Biochemist: The target is a sulfurtransferase TusA family protein from Acinetobacter: MENMDLGRINLQGLRCPIPILRIKRMLKNNSDLKNLEVITDHLDVVKDIYLFCQKNEYGCVDQRINDTEFLIVIKI

The starting antibody Fv, numbered sequentially along each chain, is: VH: EVQLVQSGAEVKKPGSSVKVSCKASGGTLSNYAISWVRQAPGQGLEWMGVILPIYGTANYAQKFQGRVTITADESTSTAYMELSSLRSEDTAVYYCARMDFVTFAIGSWGQGTLVTVSS VL: NFMLTQPHSVSESPGKTVTISCTRSSGSIIDVVFQWYQQRPGSAPTTVIYENDKRASGVPDRFSGSIDSSSNSASLTISGLKTEDEADYYCQSDDINRIIIVFGGGTKLTVL

Structure prediction before any mutation:
């Protein structure tokens, strides 16, 4: 039986290199994911995630969800 | 398979410093985490700190903060650990360990370096 | 920081099965990984289990690893015990958010 294709991870307060390490570990531990939702509070992390997605040919969209938070959806 | 070869045993006096080297043979340190772990006689493994060579930054166990410095030279595939202000309780075997960057699983251990601190 | 608690020692007869526990003192183990290392006297440790349940190259299939989220623990199971399995065993985990590595206190396995 397939589980939901969606994962979610909160990376608020984290900075390089930790956000990318967390994402990589999540993907390695959950190889069936199709989408990963990421919350962060820092634009440099958003930029790092876009570079990660570009390097791995993942889809990547983001939006500001409030004054301090961004949601990134990584499409695997 | 990578082999981690450490520098030889050392005898040190209290208050001095020691610097142990760890050279990777048959592989690289790039894209790995490199930890130093010590083991006092008859005791368990004690993590001292880690370096992530790509970022050039190190993180240390609180117990050793201020006394330990971990570095890496990627051109020679060699990591270093320097421990200062040595005391007799620093007598231990010191291991380097090459870790998976994502999971922190150790794939290779050095052979260990005995450091004896005595008056 | 958190601690990893292991039994100090375990013993069992050749041919039998032993399980060594490793309990994490705090935090969720969701997305946390555990490793297991074997150390014989006078030697450097070697990796036997990585990423919770994967055997390192050359490790016999009688070694297995598992995790239990409800008890916040990992286990190393050795079946068909041999006298050569007599060693110290260490679990290891981490706090990736702070890039901190933690070892358990170690378990001495005696094969009687």
């Amino acid at each position: 039986m397939e589980n939901m294709d969606l994962g979610r991870i909160n990376l608020q307060g984290l900075r390089c290199p930790i956000p990318i390490l967390r994402i990589k570990r999540m993907l390695k531990n959950n190889s069936d994911l199709k989408n990963l939702e990421v919350i962060t509070d820092h634009l440099d992390v958003v930029k790092d995630i876009y570079l990660f997605c570009q390097k791995n040919e993942y889809g990547c969209v983001d939006q500001r969800i409030n004054d301090t938070e961004f949601l990134i959806v990584i499409k695997i | 398979e990578v082999q981690l070869v450490q520098s030889g045993a050392e005898v040190k006096k209290p208050g001095s410093s020691v610097k142990v080297s760890c050279k990777a043979s048959g592989g690289t340190l790039s894209n790995y985490a490199i930890s130093w772990v010590r083991q006092a006689p008859g005791q368990g493994l004690e993590w001292m700190g880690v370096i992530l060579p790509i970022y050039g930054t190190a993180n240390y166990a609180q117990k050793f903060q201020g006394r330990v410095t971990i570095t890496a030279d990627e051109s020679t595939s060699t990591a270093y650990m320097e421990l200062s202000s040595l005391r007799s309780e620093d007598t231990a075997v010191y291991y380097c360990a090459r870790m998976d960057f994502v999971t922190f699983a150790i794939g290779s251990w050095g052979q260990g370096t005995l450091v004896t601190v005595s008056s | 920081n958190f601690m990893l608690t292991q039994p100090h020692s375990v013993s069992e007869s050749p041919g039998k099965t032993v399980t060594i526990s490793c309990t994490r003192s705090s935090g969720s183990i969701i997305d946390v990984v555990f490793q297991w290392y074997q150390q014989r006297p006078g030697s450097a440790p070697t990796t036997v289990i990585y990423e919770n349940d994967k055997r390192a190259s050359g490790v016999p299939d009688r070694f297995s690893g598992s995790i239990d989220s409800s008890s916040n623990s990992a286990s190393l199971t050795i079946s068909g015990l041999k006298t050569e399995d007599e060693a110290d065993y260490y679990c290891q985990s981490d706090d990736i958010n702070r890039i901190i590595i933690v070892f358990g206190g170690g378990t001495k396995l005696t094969v009687l």

Structural biologist: All structures and outcomes here are computational predictions, not experimental measurements.

Biochemist: What does light-chain p.Asp94Glu do in CDR-L3?

Structural biologist: It ranks lower than the start. The aspartate forms a salt bridge with target Arg25. Glutamate keeps the charge, so its extra length may be the problem, but the mutant's pose is too uncertain to tell.

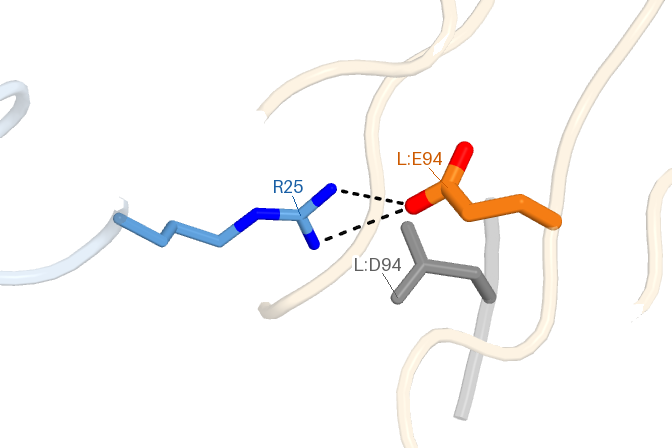
Light-chain p.Asp94Glu near target Arg25, with the old side chain gray, the new one orange and the target blue. The close-ups each come from a single predicted structure, whose polar contacts are dashed; the text follows the consensus of the predictions, so the two can differ.

Biochemist: And light-chain p.Ile96Trp, in the same loop?

Structural biologist: That ranks far lower. Isoleucine rests against target Leu21, Arg22 and Arg25, and with tryptophan no reliable pose emerges. The large ring probably does not fit against this helix.

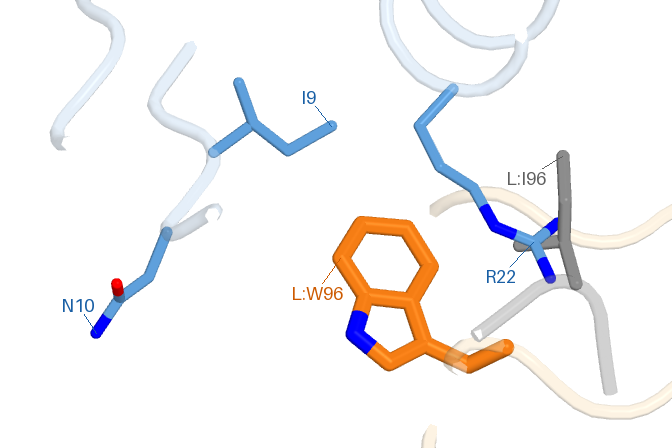
Light-chain p.Ile96Trp with target Ile9, Asn10 and Arg22, the old binder overlaid on the new pose.

Biochemist: What about light-chain p.Ile99Ala?

Structural biologist: The mutant ranks lower. This CDR-L3 position still touches target Ile18, but contacts shift elsewhere: heavy-chain Tyr55 leaves target Cys16 and Pro17 for Ile20, and heavy-chain Leu52 settles against target Pro17 and Leu21. The larger isoleucine may help seat the antibody on this hydrophobic patch.

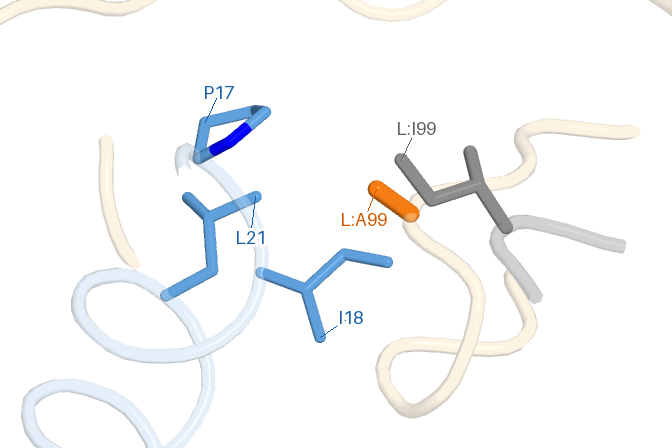
Light-chain p.Ile99Ala with target Pro17, Ile18 and Leu21.

Biochemist: Suppose heavy-chain p.Thr103Ser comes with light-chain p.Val32Ile and p.Ile96Tyr.

Structural biologist: Together they rank far lower, without a dependable pose. Originally, heavy-chain Thr103 meets target Lys28, light-chain Val32 has no stable contact, and light-chain Ile96 lies against the helix. Another aromatic ring at 96 is a plausible cause, but the changes cannot be separated.

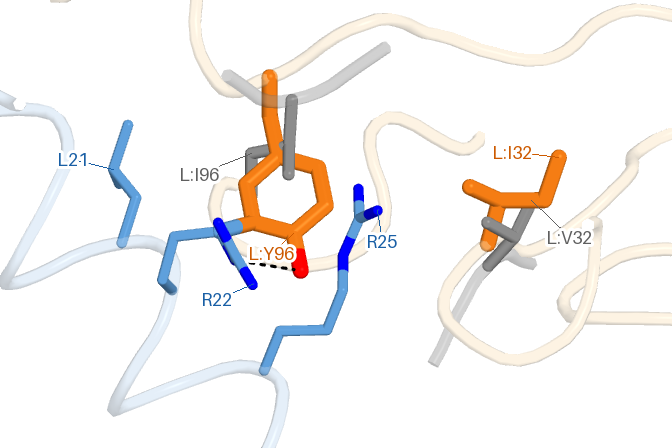
Light-chain p.Ile96Tyr and p.Val32Ile with target Leu21, Arg22 and Arg25.

Biochemist: How does heavy-chain p.Phe104Leu fare in CDR-H3?

Structural biologist: It ranks lower, and its placement is uncertain. Phenylalanine only grazes target Arg25, so direct contacts do not explain this. The ring might support the loop's shape.

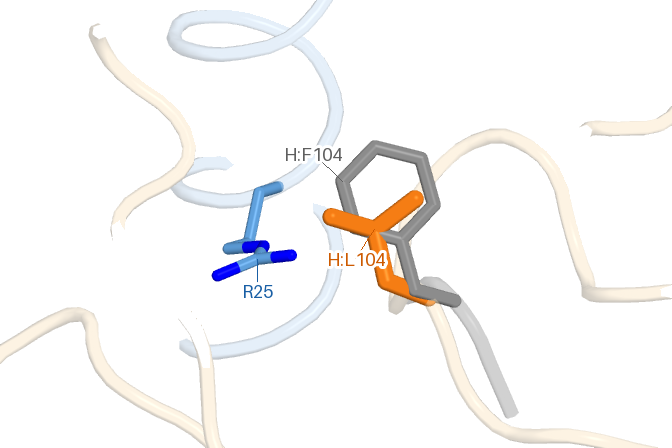
Heavy-chain p.Phe104Leu with target Arg25.

Biochemist: And heavy-chain p.Leu52Lys in CDR-H2?

Structural biologist: This one ranks far lower. Leucine sits at the edge of target Pro17 and Leu21. A positive charge probably suits neither that nonpolar patch nor the basic residues nearby, though there is no trustworthy pose to confirm it.

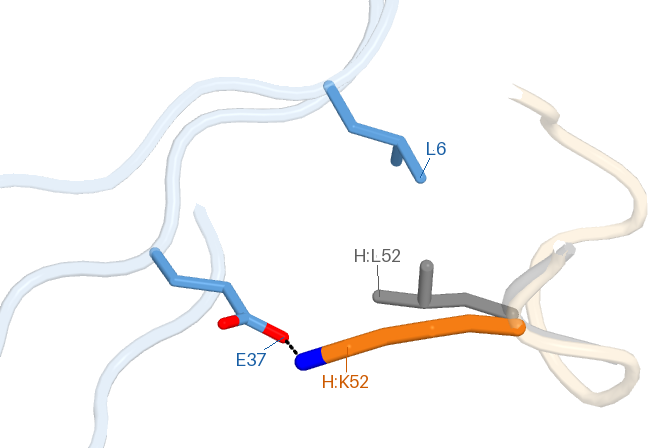
Heavy-chain p.Leu52Lys with target Leu6 and Glu37, the old binder overlaid on the new pose.

Biochemist: What happens with light-chain p.Asp31Gln in CDR-L1?

Structural biologist: The ranking hardly moves. Aspartate brushes target Arg25, Met26, Asn29 and Asn30. Glutamine hydrogen-bonds to target Arg22 and lies against Arg25, with a backbone hydrogen bond there too. These added contacts bring no clear gain, so the start remains the best design so far.

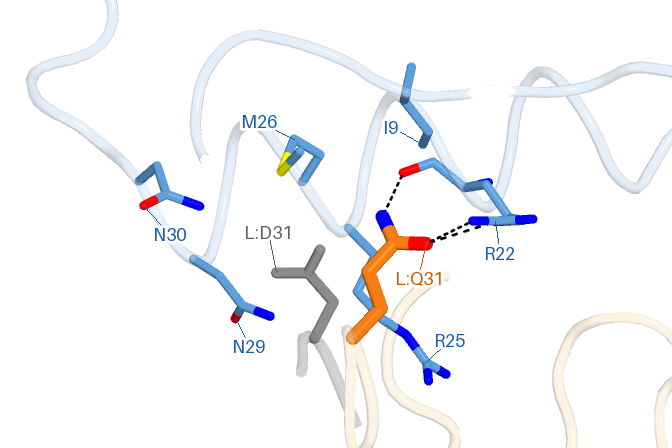
Light-chain p.Asp31Gln with target residues including Arg22, Arg25 and Asn29.

Biochemist: What if heavy-chain p.Val102Asp and p.Thr103Trp join light-chain p.Asp31Met?

Structural biologist: They rank about level with the start and are not kept. In CDR-H3, aspartate gives up valine's packing against target Arg25 but forms a salt bridge with Lys24, while tryptophan extends threonine's contact with target Lys28 to Lys24 and Arg25. Methionine leans on target Arg22 and Arg25. However, light-chain Asn97 loses its hydrogen bond to target Arg22, and light-chain Lys54 approaches the similarly charged target Lys28. Gains and losses may cancel.

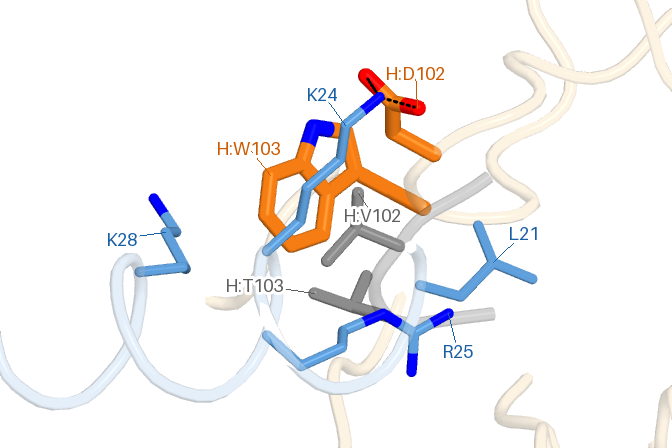
Heavy-chain p.Val102Asp and p.Thr103Trp with target Leu21, Lys24, Arg25 and Lys28.

Biochemist: How about light-chain p.Val33Tyr in CDR-L1?

Structural biologist: It ranks higher and becomes the best design so far. Valine reaches only target Arg25, whereas tyrosine also lies against Lys28 and hydrogen-bonds to Asn29. Light-chain Asp31 gains a backbone hydrogen bond with target Arg25 as well. Tyrosine likely suits this spot because its ring can cover the carbon stems of arginine and lysine while its hydroxyl finds a polar partner.

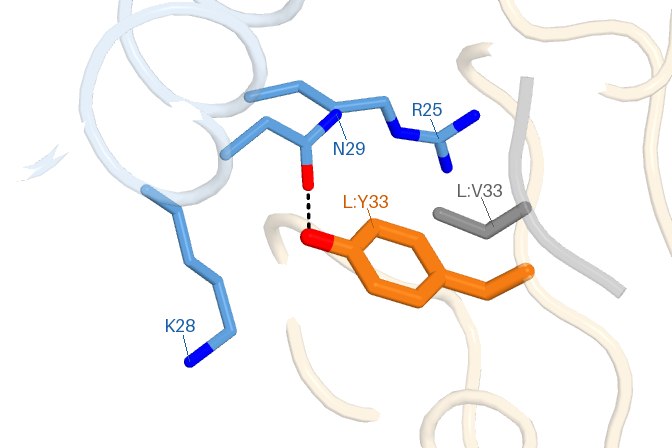
Light-chain p.Val33Tyr with target Arg25, Lys28 and Asn29.

Biochemist: On that background, what do heavy-chain p.Ala33Gly and p.Ile54Glu do with light-chain p.Asn97Ser?

Structural biologist: The mutant ranks higher, and all three changes carry forward. In CDR-H2, isoleucine has no steady partner, but glutamate forms a salt bridge with target Lys55. Serine in CDR-L3 keeps asparagine's hydrogen bond to target Arg22 while losing its packing there. Neither alanine nor glycine in CDR-H1 makes lasting contact. The salt bridge is an appealing explanation, but no mutant isolates it.

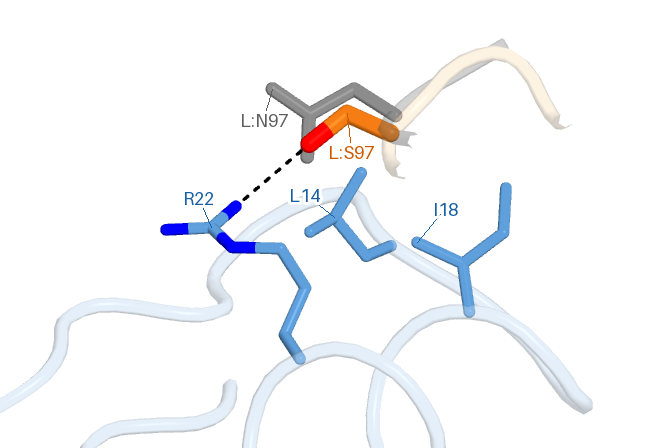
Light-chain p.Asn97Ser with target Leu14, Ile18 and Arg22.

Biochemist: What comes of heavy-chain p.Asn31Asp in CDR-H1?

Structural biologist: Its rank is essentially unchanged, so asparagine stays. Asparagine skims target Lys24, and aspartate finds no stable contact, although heavy-chain Tyr55 gains a hydrogen bond to that lysine. An added negative charge seems to offer little here without a partner.

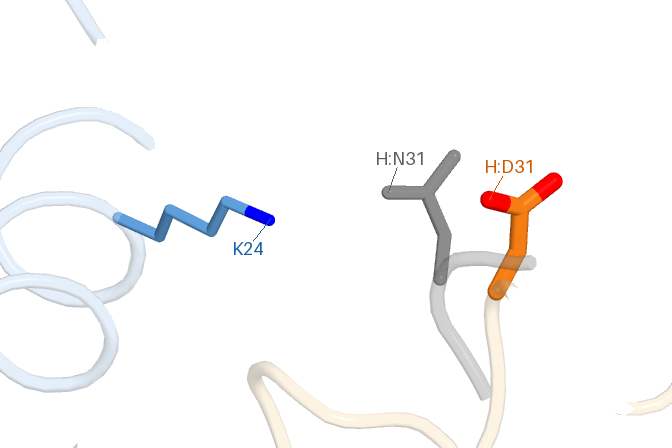
Heavy-chain p.Asn31Asp with target Lys24.

Biochemist: And heavy-chain p.Thr57Val in CDR-H2?

Structural biologist: It roughly ties with the best design so far and is set aside. Both side chains rest on target Pro17. They are similar in shape, which suggests that threonine's hydroxyl matters little.

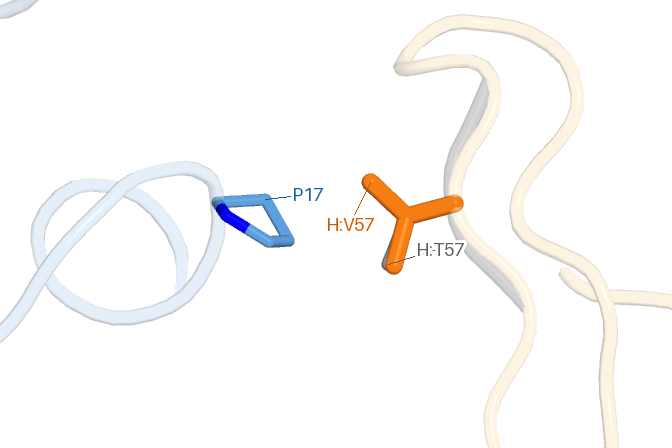
Heavy-chain p.Thr57Val with target Pro17.

Biochemist: What about heavy-chain p.Val102Thr with light-chain p.Asp31Ile and p.Asp94Glu?

Structural biologist: That combination ranks lower. Threonine keeps valine's contact with target Lys28 but stops packing against Lys24 and Arg25. Heavy-chain Thr103 and light-chain Glu51 also lose their packing against target Lys28. Threonine and isoleucine preserve the backbone hydrogen bonds with target Arg25, and glutamate preserves the salt bridge. Looser packing may contribute, but so may light-chain p.Asp94Glu, which ranks lower by itself.

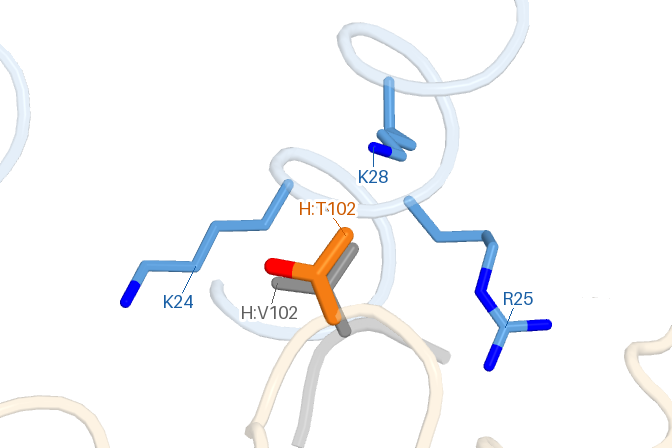
Heavy-chain p.Val102Thr with target Lys24, Arg25 and Lys28.

Biochemist: Take heavy-chain p.Tyr55Met and p.Phe101Gln together with light-chain p.Asp94Gln.

Structural biologist: They rank far lower. Methionine extends tyrosine's contact with target Pro17 to Ile20 and Leu21. Heavy-chain Gln101 trades packing against target Leu21 for a hydrogen bond to Lys24. Light-chain Gln94 reduces the salt bridge with target Arg25 to a hydrogen bond. I suspect the lost charge pairing, though any of the three could contribute.

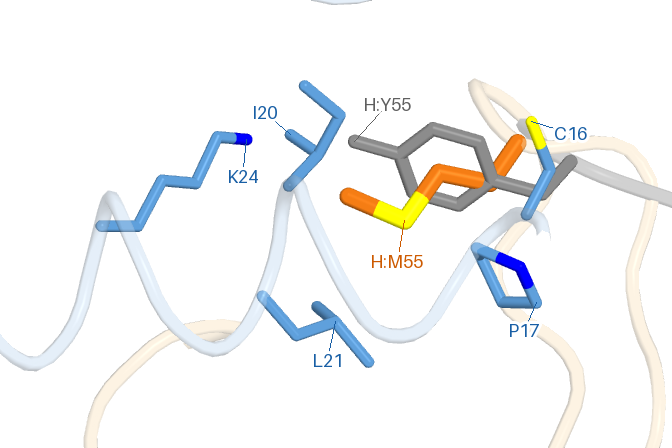
Heavy-chain p.Tyr55Met with target residues including Pro17, Ile20 and Leu21.

Biochemist: What does heavy-chain p.Phe101Glu do in CDR-H3?

Structural biologist: It ranks higher, giving a new best design so far. Phenylalanine's contact with target Leu21 gives way to a salt bridge with Lys24. Heavy-chain Glu54 now pairs with that lysine too, and heavy-chain Tyr55 spreads onto target Ile20 and Leu21. The design appears to gain charge pairing while keeping the hydrophobic patch covered.

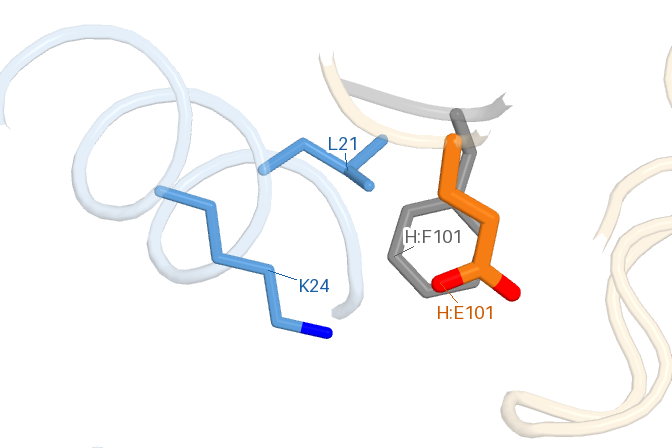
Heavy-chain p.Phe101Glu with target Leu21 and Lys24.

Biochemist: And light-chain p.Glu51Asp in CDR-L2?

Structural biologist: It ranks about the same, so glutamate stays. Either acid forms a salt bridge with target Lys28, suggesting that length is flexible here. Light-chain Tyr33 gains packing against target Asn29, and light-chain Lys54 is no longer close to target Lys28, without evident benefit.

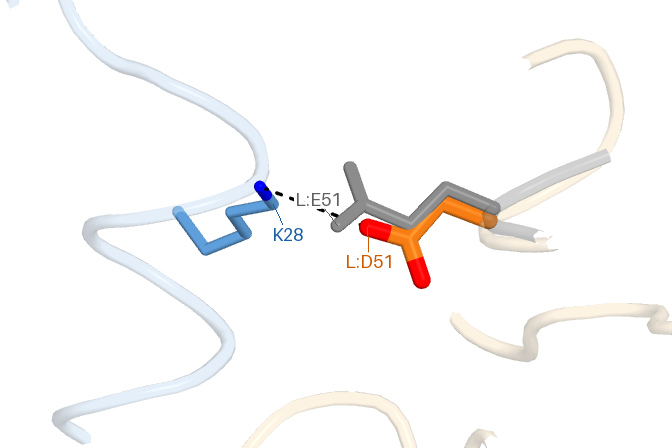
Light-chain p.Glu51Asp with target Lys28.

Biochemist: How does heavy-chain p.Glu101Arg compare?

Structural biologist: It ranks lower. Arginine puts a positive charge beside target Lys24 in place of the salt bridge. Heavy-chain Glu54 also loses that lysine, and heavy-chain Tyr55 leaves target Leu21. This supports the idea that negative charge is what helps at this position.

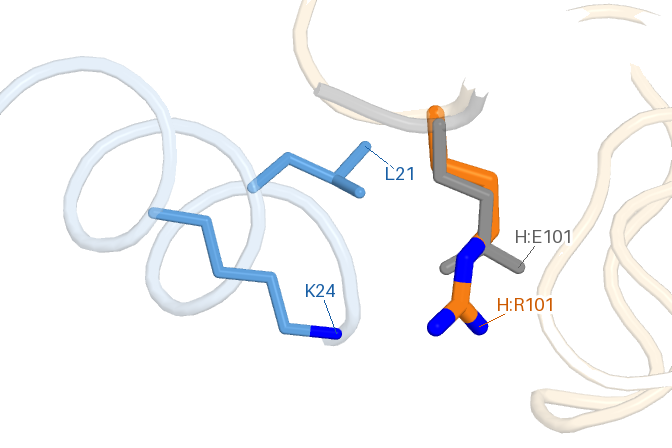
Heavy-chain p.Glu101Arg with target Leu21 and Lys24.

Biochemist: What about heavy-chain p.Leu52Trp and p.Glu54Tyr with light-chain p.Ser97Phe?

Structural biologist: The mutant ranks lower than the best design so far. Tryptophan presses against target Pro17 and Leu21, which leucine only skirts. But tyrosine loses glutamate's salt bridges with target Lys24 and Lys55, and phenylalanine replaces serine's hydrogen bond to target Arg22 with packing. Heavy-chain Tyr55 and Thr57 lose contacts, while heavy-chain Asn31 and Glu101 gain some. The new packing may not repay the lost polar interactions, though the individual effects are unresolved.

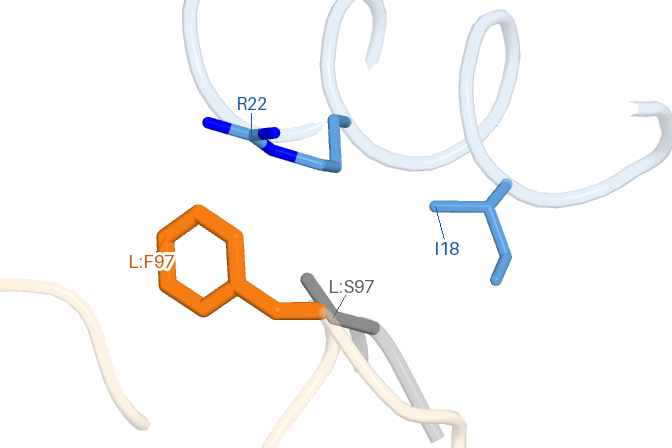
Light-chain p.Ser97Phe with target Ile18 and Arg22.

Biochemist: Which design is best overall?

Structural biologist: The one carrying heavy-chain p.Ala33Gly, p.Ile54Glu and p.Phe101Glu with light-chain p.Val33Tyr and p.Asn97Ser. It ranks far higher than the start, and its interface is predicted with confidence. Its sequence is: VH: EVQLVQSGAEVKKPGSSVKVSCKASGGTLSNYGISWVRQAPGQGLEWMGVILPEYGTANYAQKFQGRVTITADESTSTAYMELSSLRSEDTAVYYCARMDEVTFAIGSWGQGTLVTVSS VL: NFMLTQPHSVSESPGKTVTISCTRSSGSIIDVYFQWYQQRPGSAPTTVIYENDKRASGVPDRFSGSIDSSSNSASLTISGLKTEDEADYYCQSDDISRIIIVFGGGTKLTVL

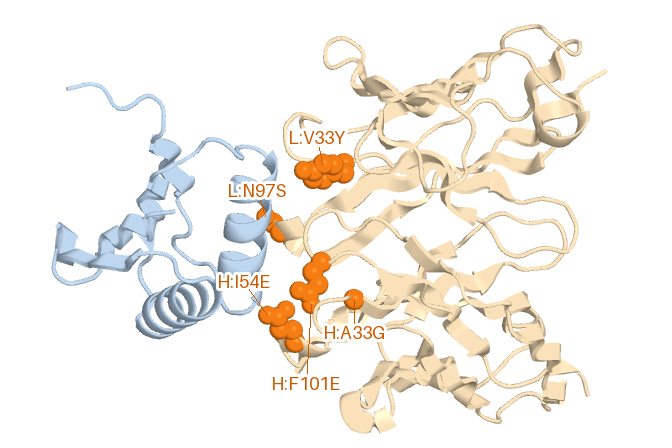
The whole final complex, with the target pale blue, the binder pale orange and side chains that differ from the start as orange spheres.

Biochemist: So what does this target want from a binder?

Structural biologist: The predictions favor acids placed within reach of its basic helical residues: heavy-chain Glu101 at target Lys24, heavy-chain Glu54 at target Lys24 and Lys55, light-chain Asp94 at target Arg25, and either acid at light-chain position 51 for target Lys28. They also favor light-chain Tyr33, which lies against target Arg25 and hydrogen-bonds to Asn29. A small polar residue at light-chain position 97 serves target Arg22, while heavy-chain Val102 and light-chain Asp31 make backbone hydrogen bonds with target Arg25.

The target's hydrophobic patch of Pro17, Ile18, Ile20 and Leu21 is covered in the model by heavy-chain Tyr55 and Thr57 and light-chain Ile96 and Ile99. The predictions favor keeping that cover, along with heavy-chain Phe104. They disfavor positive charge at heavy-chain positions 52 and 101, a bulky ring at light-chain position 96, trimming light-chain Ile99 to alanine, and lengthening or, less certainly, neutralizing light-chain Asp94.